Student: A tryptophan just after two consecutive prolines stands out at this site on the target, a bacterial HTH hxlR-type domain-containing protein. The binder is a 71-residue minibinder.

Target: MVLDHKLVFTADEVYCPVRATLALLGQKWVPHIIYELIGGKRRFNELATVVGGCNSRTLRDRLRALEELEIVSRRIVETMPPWVEYELTSRGRELAQALSGLEAWGRRYMMPPA

Starting binder: SDIEVDAAQDGEQIVVDVVLPDIFVELVYVKGEIYIYIDVFDENITLSDKDKSDLKQTAIDALREFIEENQ

Modelled complex:
Amino acid sequence: MVLDHKLVFTADEVYCPVRATLALLGQKWVPHIIYELIGGKRRFNELATVVGGCNSRTLRDRLRALEELEIVSRRIVETMPPWVEYELTSRGRELAQALSGLEAWGRRYMMPPA
Amino acid sequence: SDIEVDAAQDGEQIVVDVVLPDIFVELVYVKGEIYIYIDVFDENITLSDKDKSDLKQTAIDALREFIEENQ
């Protein structure tokens, strides 16, 4: 093994909050999950139904990512019997509000052709 | 098999998720009691009593392992 030449890999990756946000929102189902939580807390099966077309593994992975980003909180509710509910955090509600402009734009320009 | 198991603790409460493509099993452990929910998201899937028992046991085994690892 010979390392006569130093290989310098300068991978300067400039972190850009806008790019990071767009990457998050570009993950399939993420914007739809956020949208469906605007109205309040939901259980996993309720989310699976309203998001539609998202298998359980993908939905759980998306929720885990959103929990780690503190956009969604997962809470055990001590009803009888107890269960788990998901809801937007205050950070998540701010993101949902930022998305409201996209909803308005879509209603205007992304309607099915006549 | 294509099963994912995830356990997490929040204080003294534990949640175990057993996730398949069209089946979601969630175990909630609160105050020493175990509560298990099974949801199926494919109308063409019907779980036998043995299937349900096996899924519940998978969740229970994962709870036990989680508790043992976090003593």

Tutor: That is the target's Trp83, following Pro81 and Pro82. The site also offers Phe44, Ile76 and several arginines, which the binder faces with four strands and their loops. All structures and outcomes here are computed predictions, untested by experiment. Each step is compared with the incumbent, the best design so far.

Student: True or false: E4D, D17E and Y35W would boost predicted affinity.

Tutor: False; it stays about level, and the start remains the incumbent. The shorter binder Asp4 loses the salt bridge to target Arg57. Binder Glu17 keeps its bridges to target Arg60 and Arg74 and adds a hydrogen bond to Tyr86, while binder Trp35 extends to target Met80. The gains and the loss may cancel.

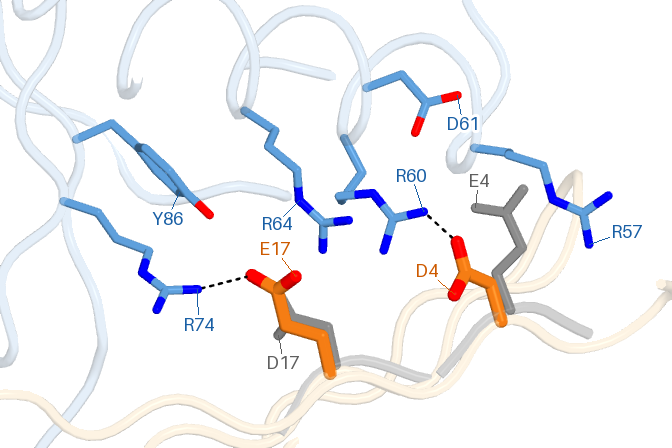
D17E and E4D, old side chains gray and new ones orange, with target Arg57, Arg60, Arg74 and Tyr86 in blue. The close-ups each come from a single predicted structure, whose polar contacts are dashed; the discussion ignores those that don't recur across predictions.

Student: Explain how F24I with Y37E changes binding.

Tutor: It erodes predicted binding severely. In the incumbent, binder Phe24 rests against target Phe44, and binder Tyr37 lies on target Pro82 and Trp83, hydrogen bonding to the Pro82 backbone. The variant cannot be placed reliably, so blaming the loss of these rings is an inference.

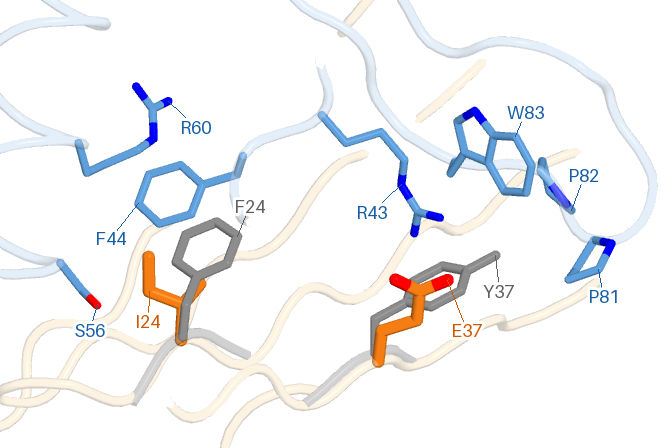
Y37E and F24I laid onto the incumbent's pose, with target Phe44, Pro82 and Trp83.

Student: Does L20K with F41Y raise, lower or preserve binding?

Tutor: It lowers it in the prediction. Binder position 20 still only grazes the target, and Tyr41 keeps the contacts with target Phe44, Asn45 and Ala48. Binder Asp2 loses a backbone hydrogen bond to target Arg57, but the contacts do little to identify the responsible substitution.

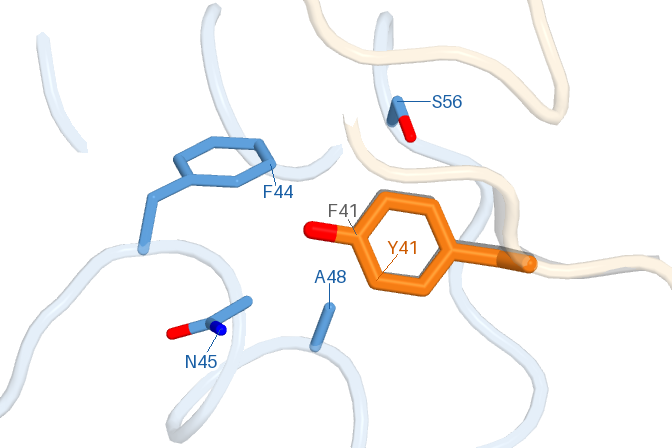
F41Y beside target Phe44, Asn45, Ala48 and Ser56.

Student: Do P21I, I23V and E26Q hurt binding?

Tutor: Yes, they are predicted to hurt it. Binder Pro21 normally shares a backbone hydrogen bond with target Ser56, which binder Ile23 just brushes, and binder Glu26 leans on target Val84. The new arrangement is uncertain, though proline's rigidity may help set that loop.

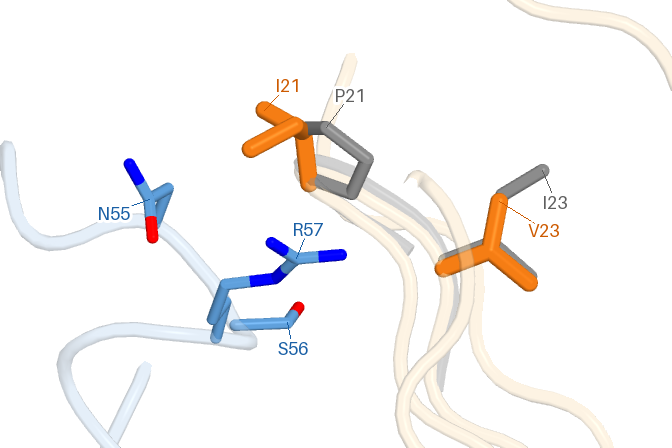
P21I and I23V near target Asn55, Ser56 and Arg57.

Student: Do P21I, I23V and F41L reduce how well the binder holds on?

Tutor: Yes, the modelled hold is greatly reduced, and no dependable pose emerges. Two substitutions repeat from the previous step, so the larger drop suggests that leucine poorly replaces binder Phe41 against target Phe44, Asn45 and Ala48. The comparison is imperfect, because binder position 26 also differs.

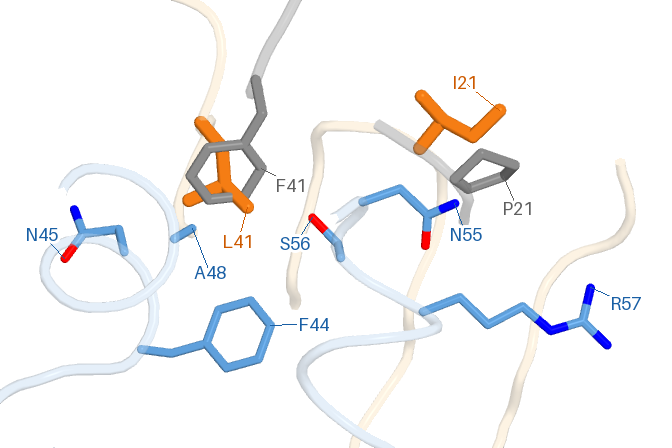
F41L and P21I with target Phe44, Asn45, Ala48 and Ser56.

Student: Up, down or flat: how does D10M with L20S affect binding?

Tutor: Up, by prediction, and this becomes the incumbent. Binder Asp10 has no lasting contact, whereas Met10 lies along target Arg74, Arg75 and Ile76. A flexible nonpolar chain plausibly suits the isoleucine and the arginines' hydrocarbon stems. Binder Ser20 stays marginal but may share the credit. Elsewhere, binder Pro21 gains contact with target Asn55, and binder Glu4 loses its bridge to target Arg57.

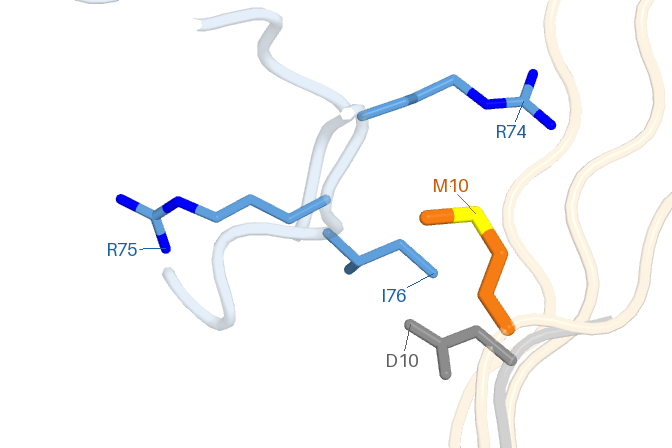
D10M beside target Arg74, Arg75 and Ile76.

Student: True or false: A8E, E26I and F41M would boost affinity.

Tutor: False; predicted affinity falls sharply. Binder Glu8 pairs with target Arg74 but sits near the like-charged Glu67, while binder Ile26 still meets target Val84. Binder Met41 keeps only target Asn45, giving up Phe44, Ala48 and Ser56. That again suggests a ring matters here, though charge repulsion may contribute.

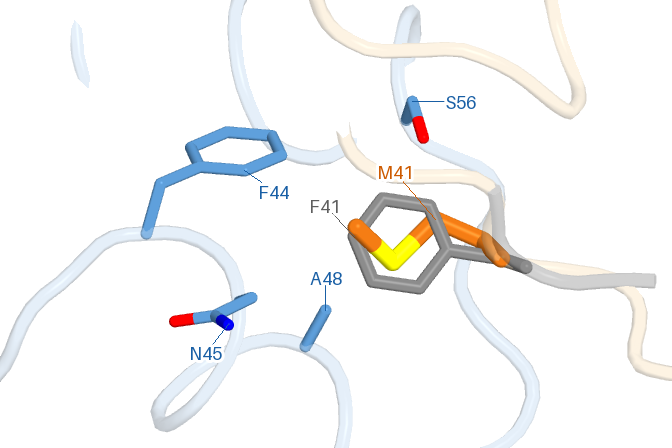
F41M with target Phe44, Asn45, Ala48 and Ser56.

Student: Briefly, how do V15W, P21L and F41M change binding?

Tutor: They erode computed binding badly, leaving no trustworthy pose. Binder Val15 sits against target Ile76 and Val84, where tryptophan may be too bulky. However, the binder also gives up Pro21 and Phe41, so the causes cannot be separated.

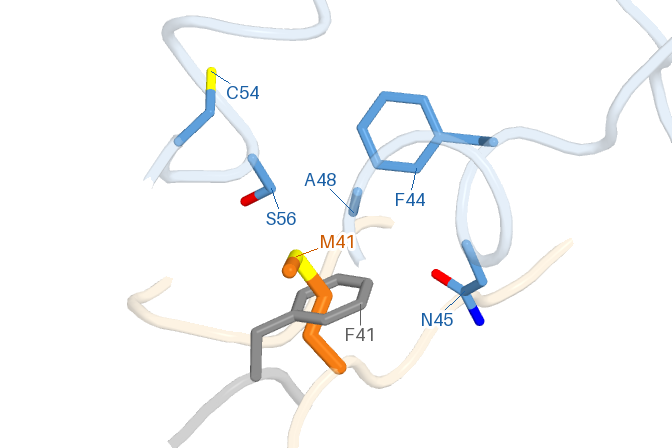
F41M near target Phe44, Asn45, Ala48, Cys54 and Ser56.

Student: Indicate whether M10G with Y37L raises, lowers or preserves binding.

Tutor: It lowers predicted binding a great deal. Glycine removes the side chain lying along target Arg74 to Ile76, and leucine lacks the hydroxyl that binder Tyr37 offers the target's Pro82 backbone. Either loss could matter, but the new contacts are unresolved.

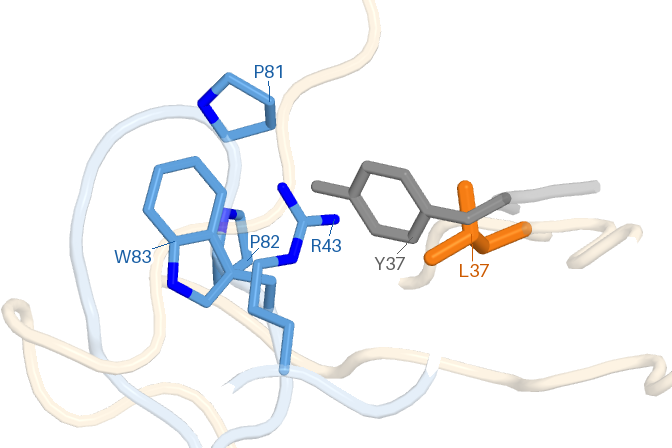
Y37L laid onto the incumbent's pose, with target Pro81, Pro82 and Trp83.

Student: Do P21N, E26V and Y35L hurt binding?

Tutor: Yes, heavily, according to the prediction. In the incumbent these positions meet, respectively, target Asn55 and Ser56, Val84, and the Pro81 and Pro82 pair. Aromatic faces stack well on proline, so binder Tyr35 may be missed, but without a credible pose that is conjecture.

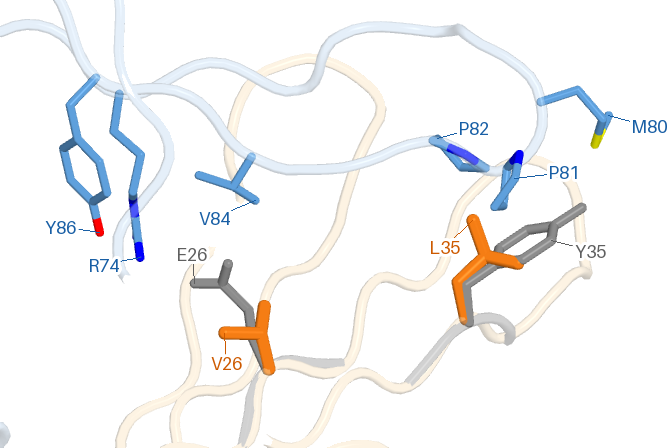
Y35L and E26V laid onto the incumbent's pose, with target Pro81, Pro82 and Val84.

Student: Do I3M, Q13N and D39N loosen the binder's hold?

Tutor: No, the predicted hold becomes firmer, and all three are carried forward. Binder Met3 makes no consistent contact, Asn13 keeps glutamine's contacts with target Ile76 and Glu78, and binder Asn39 loses the hydrogen bond to target Asn45. Binder Glu4 now bridges target Arg57 and Arg60, while binder Asp6 and Asp17 release the latter. The substituted residues' own contacts do not explain the gain.

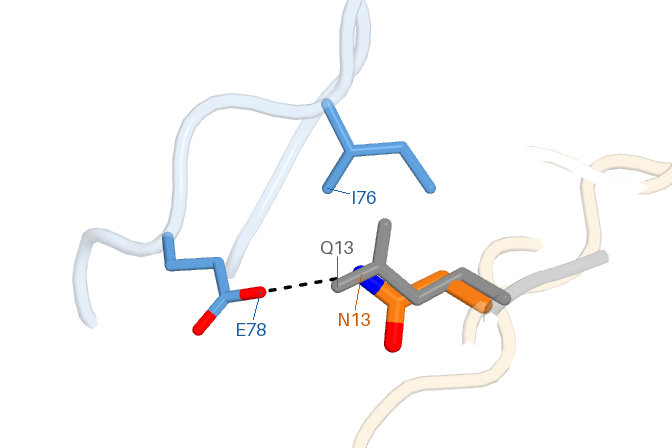
Q13N beside target Ile76 and Glu78.

Student: Up, down or flat for I14R with F24V?

Tutor: Far down in predicted binding, with no settled placement. Binder Ile14 only skims target Ile76, whereas binder Phe24 presses against target Phe44. Both variants that trade this ring for a smaller branched side chain fare badly, which implicates it without isolating it.

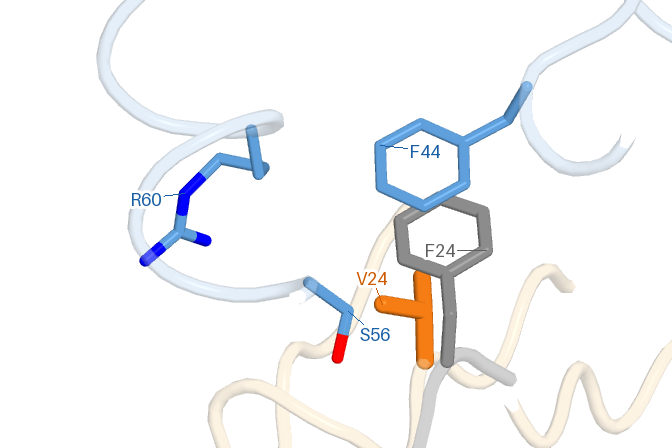
F24V laid onto the incumbent's pose, with target Phe44, Ser56 and Arg60.

Student: True or false: N13H with K31D would boost affinity.

Tutor: False; expected affinity goes down. Binder His13 touches target Ile76 and Glu78 but lacks asparagine's hydrogen bond. Binder Asp31 loses lysine's faint contact with target Glu78, perhaps through repulsion. The binder's Val15 and Val28 also slip off target Ile76, and its Val30 off target Pro82, although binder Glu26 gains a bridge to target Arg43.

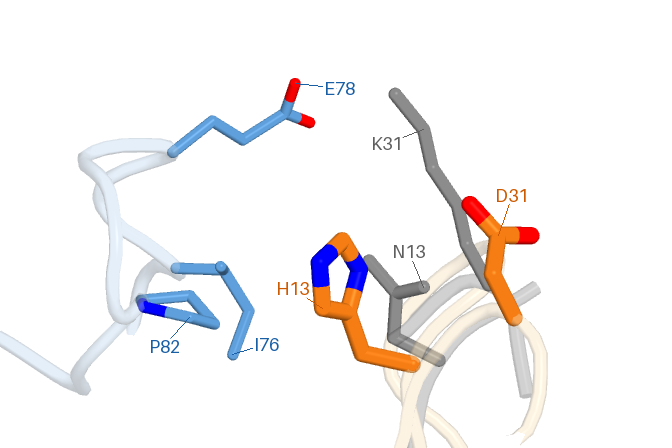
N13H and K31D with target Ile76, Glu78 and Pro82.

Student: How does E4V with V30D change binding?

Tutor: It erodes modelled binding severely. Binder Glu4 can no longer offer a charge to target Arg57 and Arg60, while a charge replaces binder Val30 against the nonpolar target Ile76 and Pro82. Both look like mismatches, though the pose is too uncertain to confirm either.

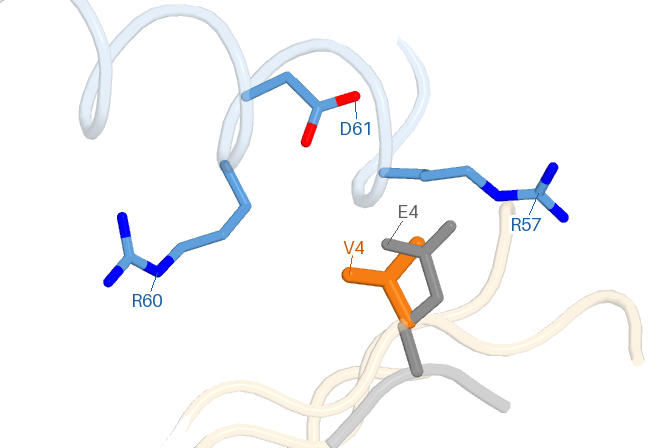
E4V near target Arg57, Arg60 and Asp61.

Student: Does M10Q with D22G raise, lower or preserve binding?

Tutor: It lowers predicted binding steeply. Binder Gln10 still touches target Ile76 and hydrogen bonds to Arg74, but binder Pro21 loses its contact with target Asn55 and its hydrogen bonds to Ser56. The neighbouring glycine may slacken that loop, though the more polar position 10 could also cost something.

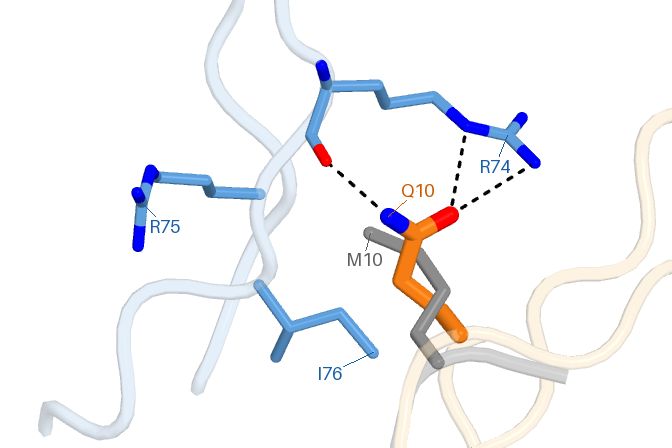
M10Q beside target Arg74, Arg75 and Ile76.

Student: Do D2E, D17T and D22H hurt binding?

Tutor: Yes, computed binding suffers. Binder Glu2 gains a backbone hydrogen bond to target Arg57, but binder Thr17 forfeits the salt bridge to target Arg74, a plausible cost. Binder His22 stays peripheral, while target Ser56 loses a hydrogen bond with binder Pro21 and its contact with binder Phe41.

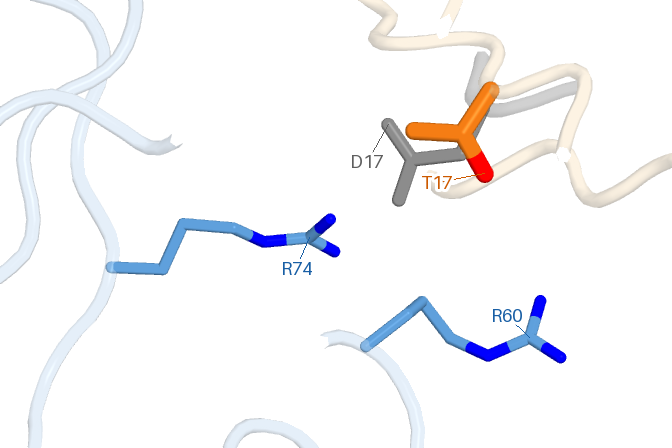
D17T with target Arg60 and Arg74.

Student: Does P21E with Y35A reduce the binder's hold?

Tutor: Yes, the predicted hold is reduced. Binder Glu21 keeps the backbone pairing with target Ser56 but loses a further hydrogen bond there, along with the Arg57 contact. Binder Ala35 reaches only target Pro82, where tyrosine also covers Met80 and Pro81. Thinner contact at both places probably contributes.

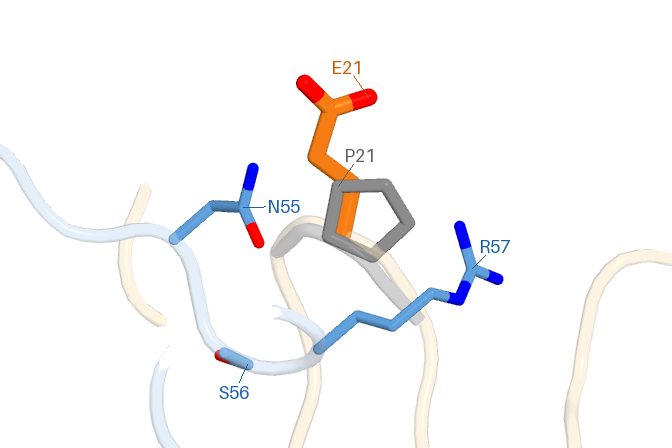
P21E near target Asn55, Ser56 and Arg57.

Student: Up, down or flat: how does I14W with D22R affect binding?

Tutor: Up in the prediction, making this the incumbent. Binder Trp14 only brushes target Ile76, and binder Arg22 is just as marginal at target Asn55 and Ser56. Salt bridges appear from binder Glu26 to target Arg43 and from binder Lys31 to target Glu78, so the benefit may be indirect.

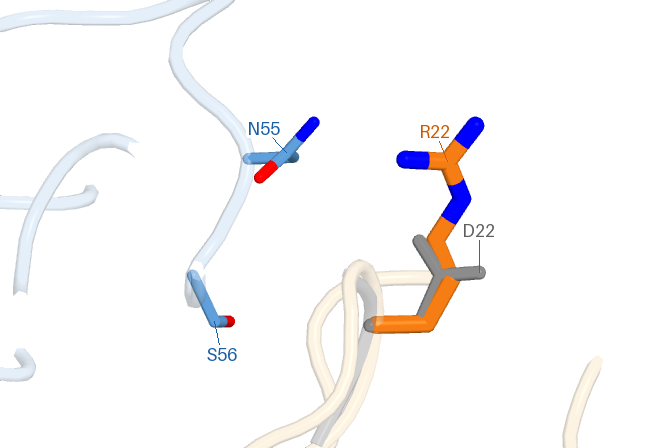
D22R beside target Asn55 and Ser56.

Student: Which design is best overall?

Tutor: This incumbent, which carries I3M, D10M, Q13N, I14W, L20S, D22R and D39N. Its predicted binding is far better than the start's, and its interface is modelled with confidence.

Final binder: SDMEVDAAQMGENWVVDVVSPRIFVELVYVKGEIYIYINVFDENITLSDKDKSDLKQTAIDALREFIEENQ

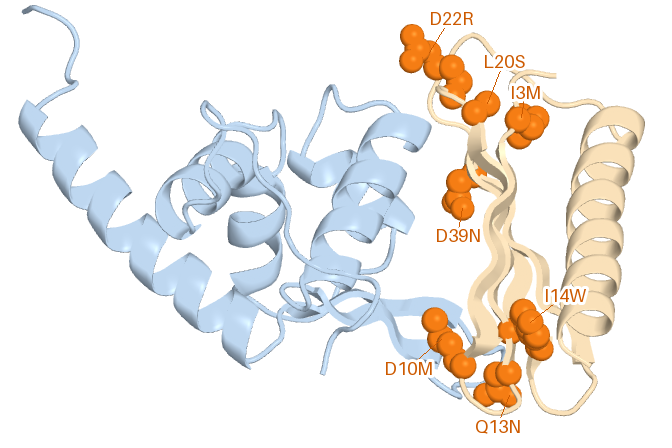
The whole final complex, target pale blue and binder pale orange, with side chains that differ from the start as orange spheres.

Student: So what does this target want from a binder?

Tutor: The predictions favor aromatic rings on two patches: binder Phe24 and Phe41 around target Phe44, and binder Tyr35 and Tyr37 over target Pro81 to Trp83, with tryptophan apparently tolerated at binder position 35. They favor nonpolar binder Met10, Val15, Val28 and Val30 around target Ile76, and binder Pro21 for the backbone pairing with target Ser56. Acids at binder positions 4, 6, 17 and 26 complement the target's arginines, and binder Lys31 complements its Glu78.

They argue against replacing those rings with aliphatic or charged side chains, removing the proline, following it with glycine, or putting acids at binder positions 30 and 31. Since every step combines substitutions, each of these preferences remains an inference.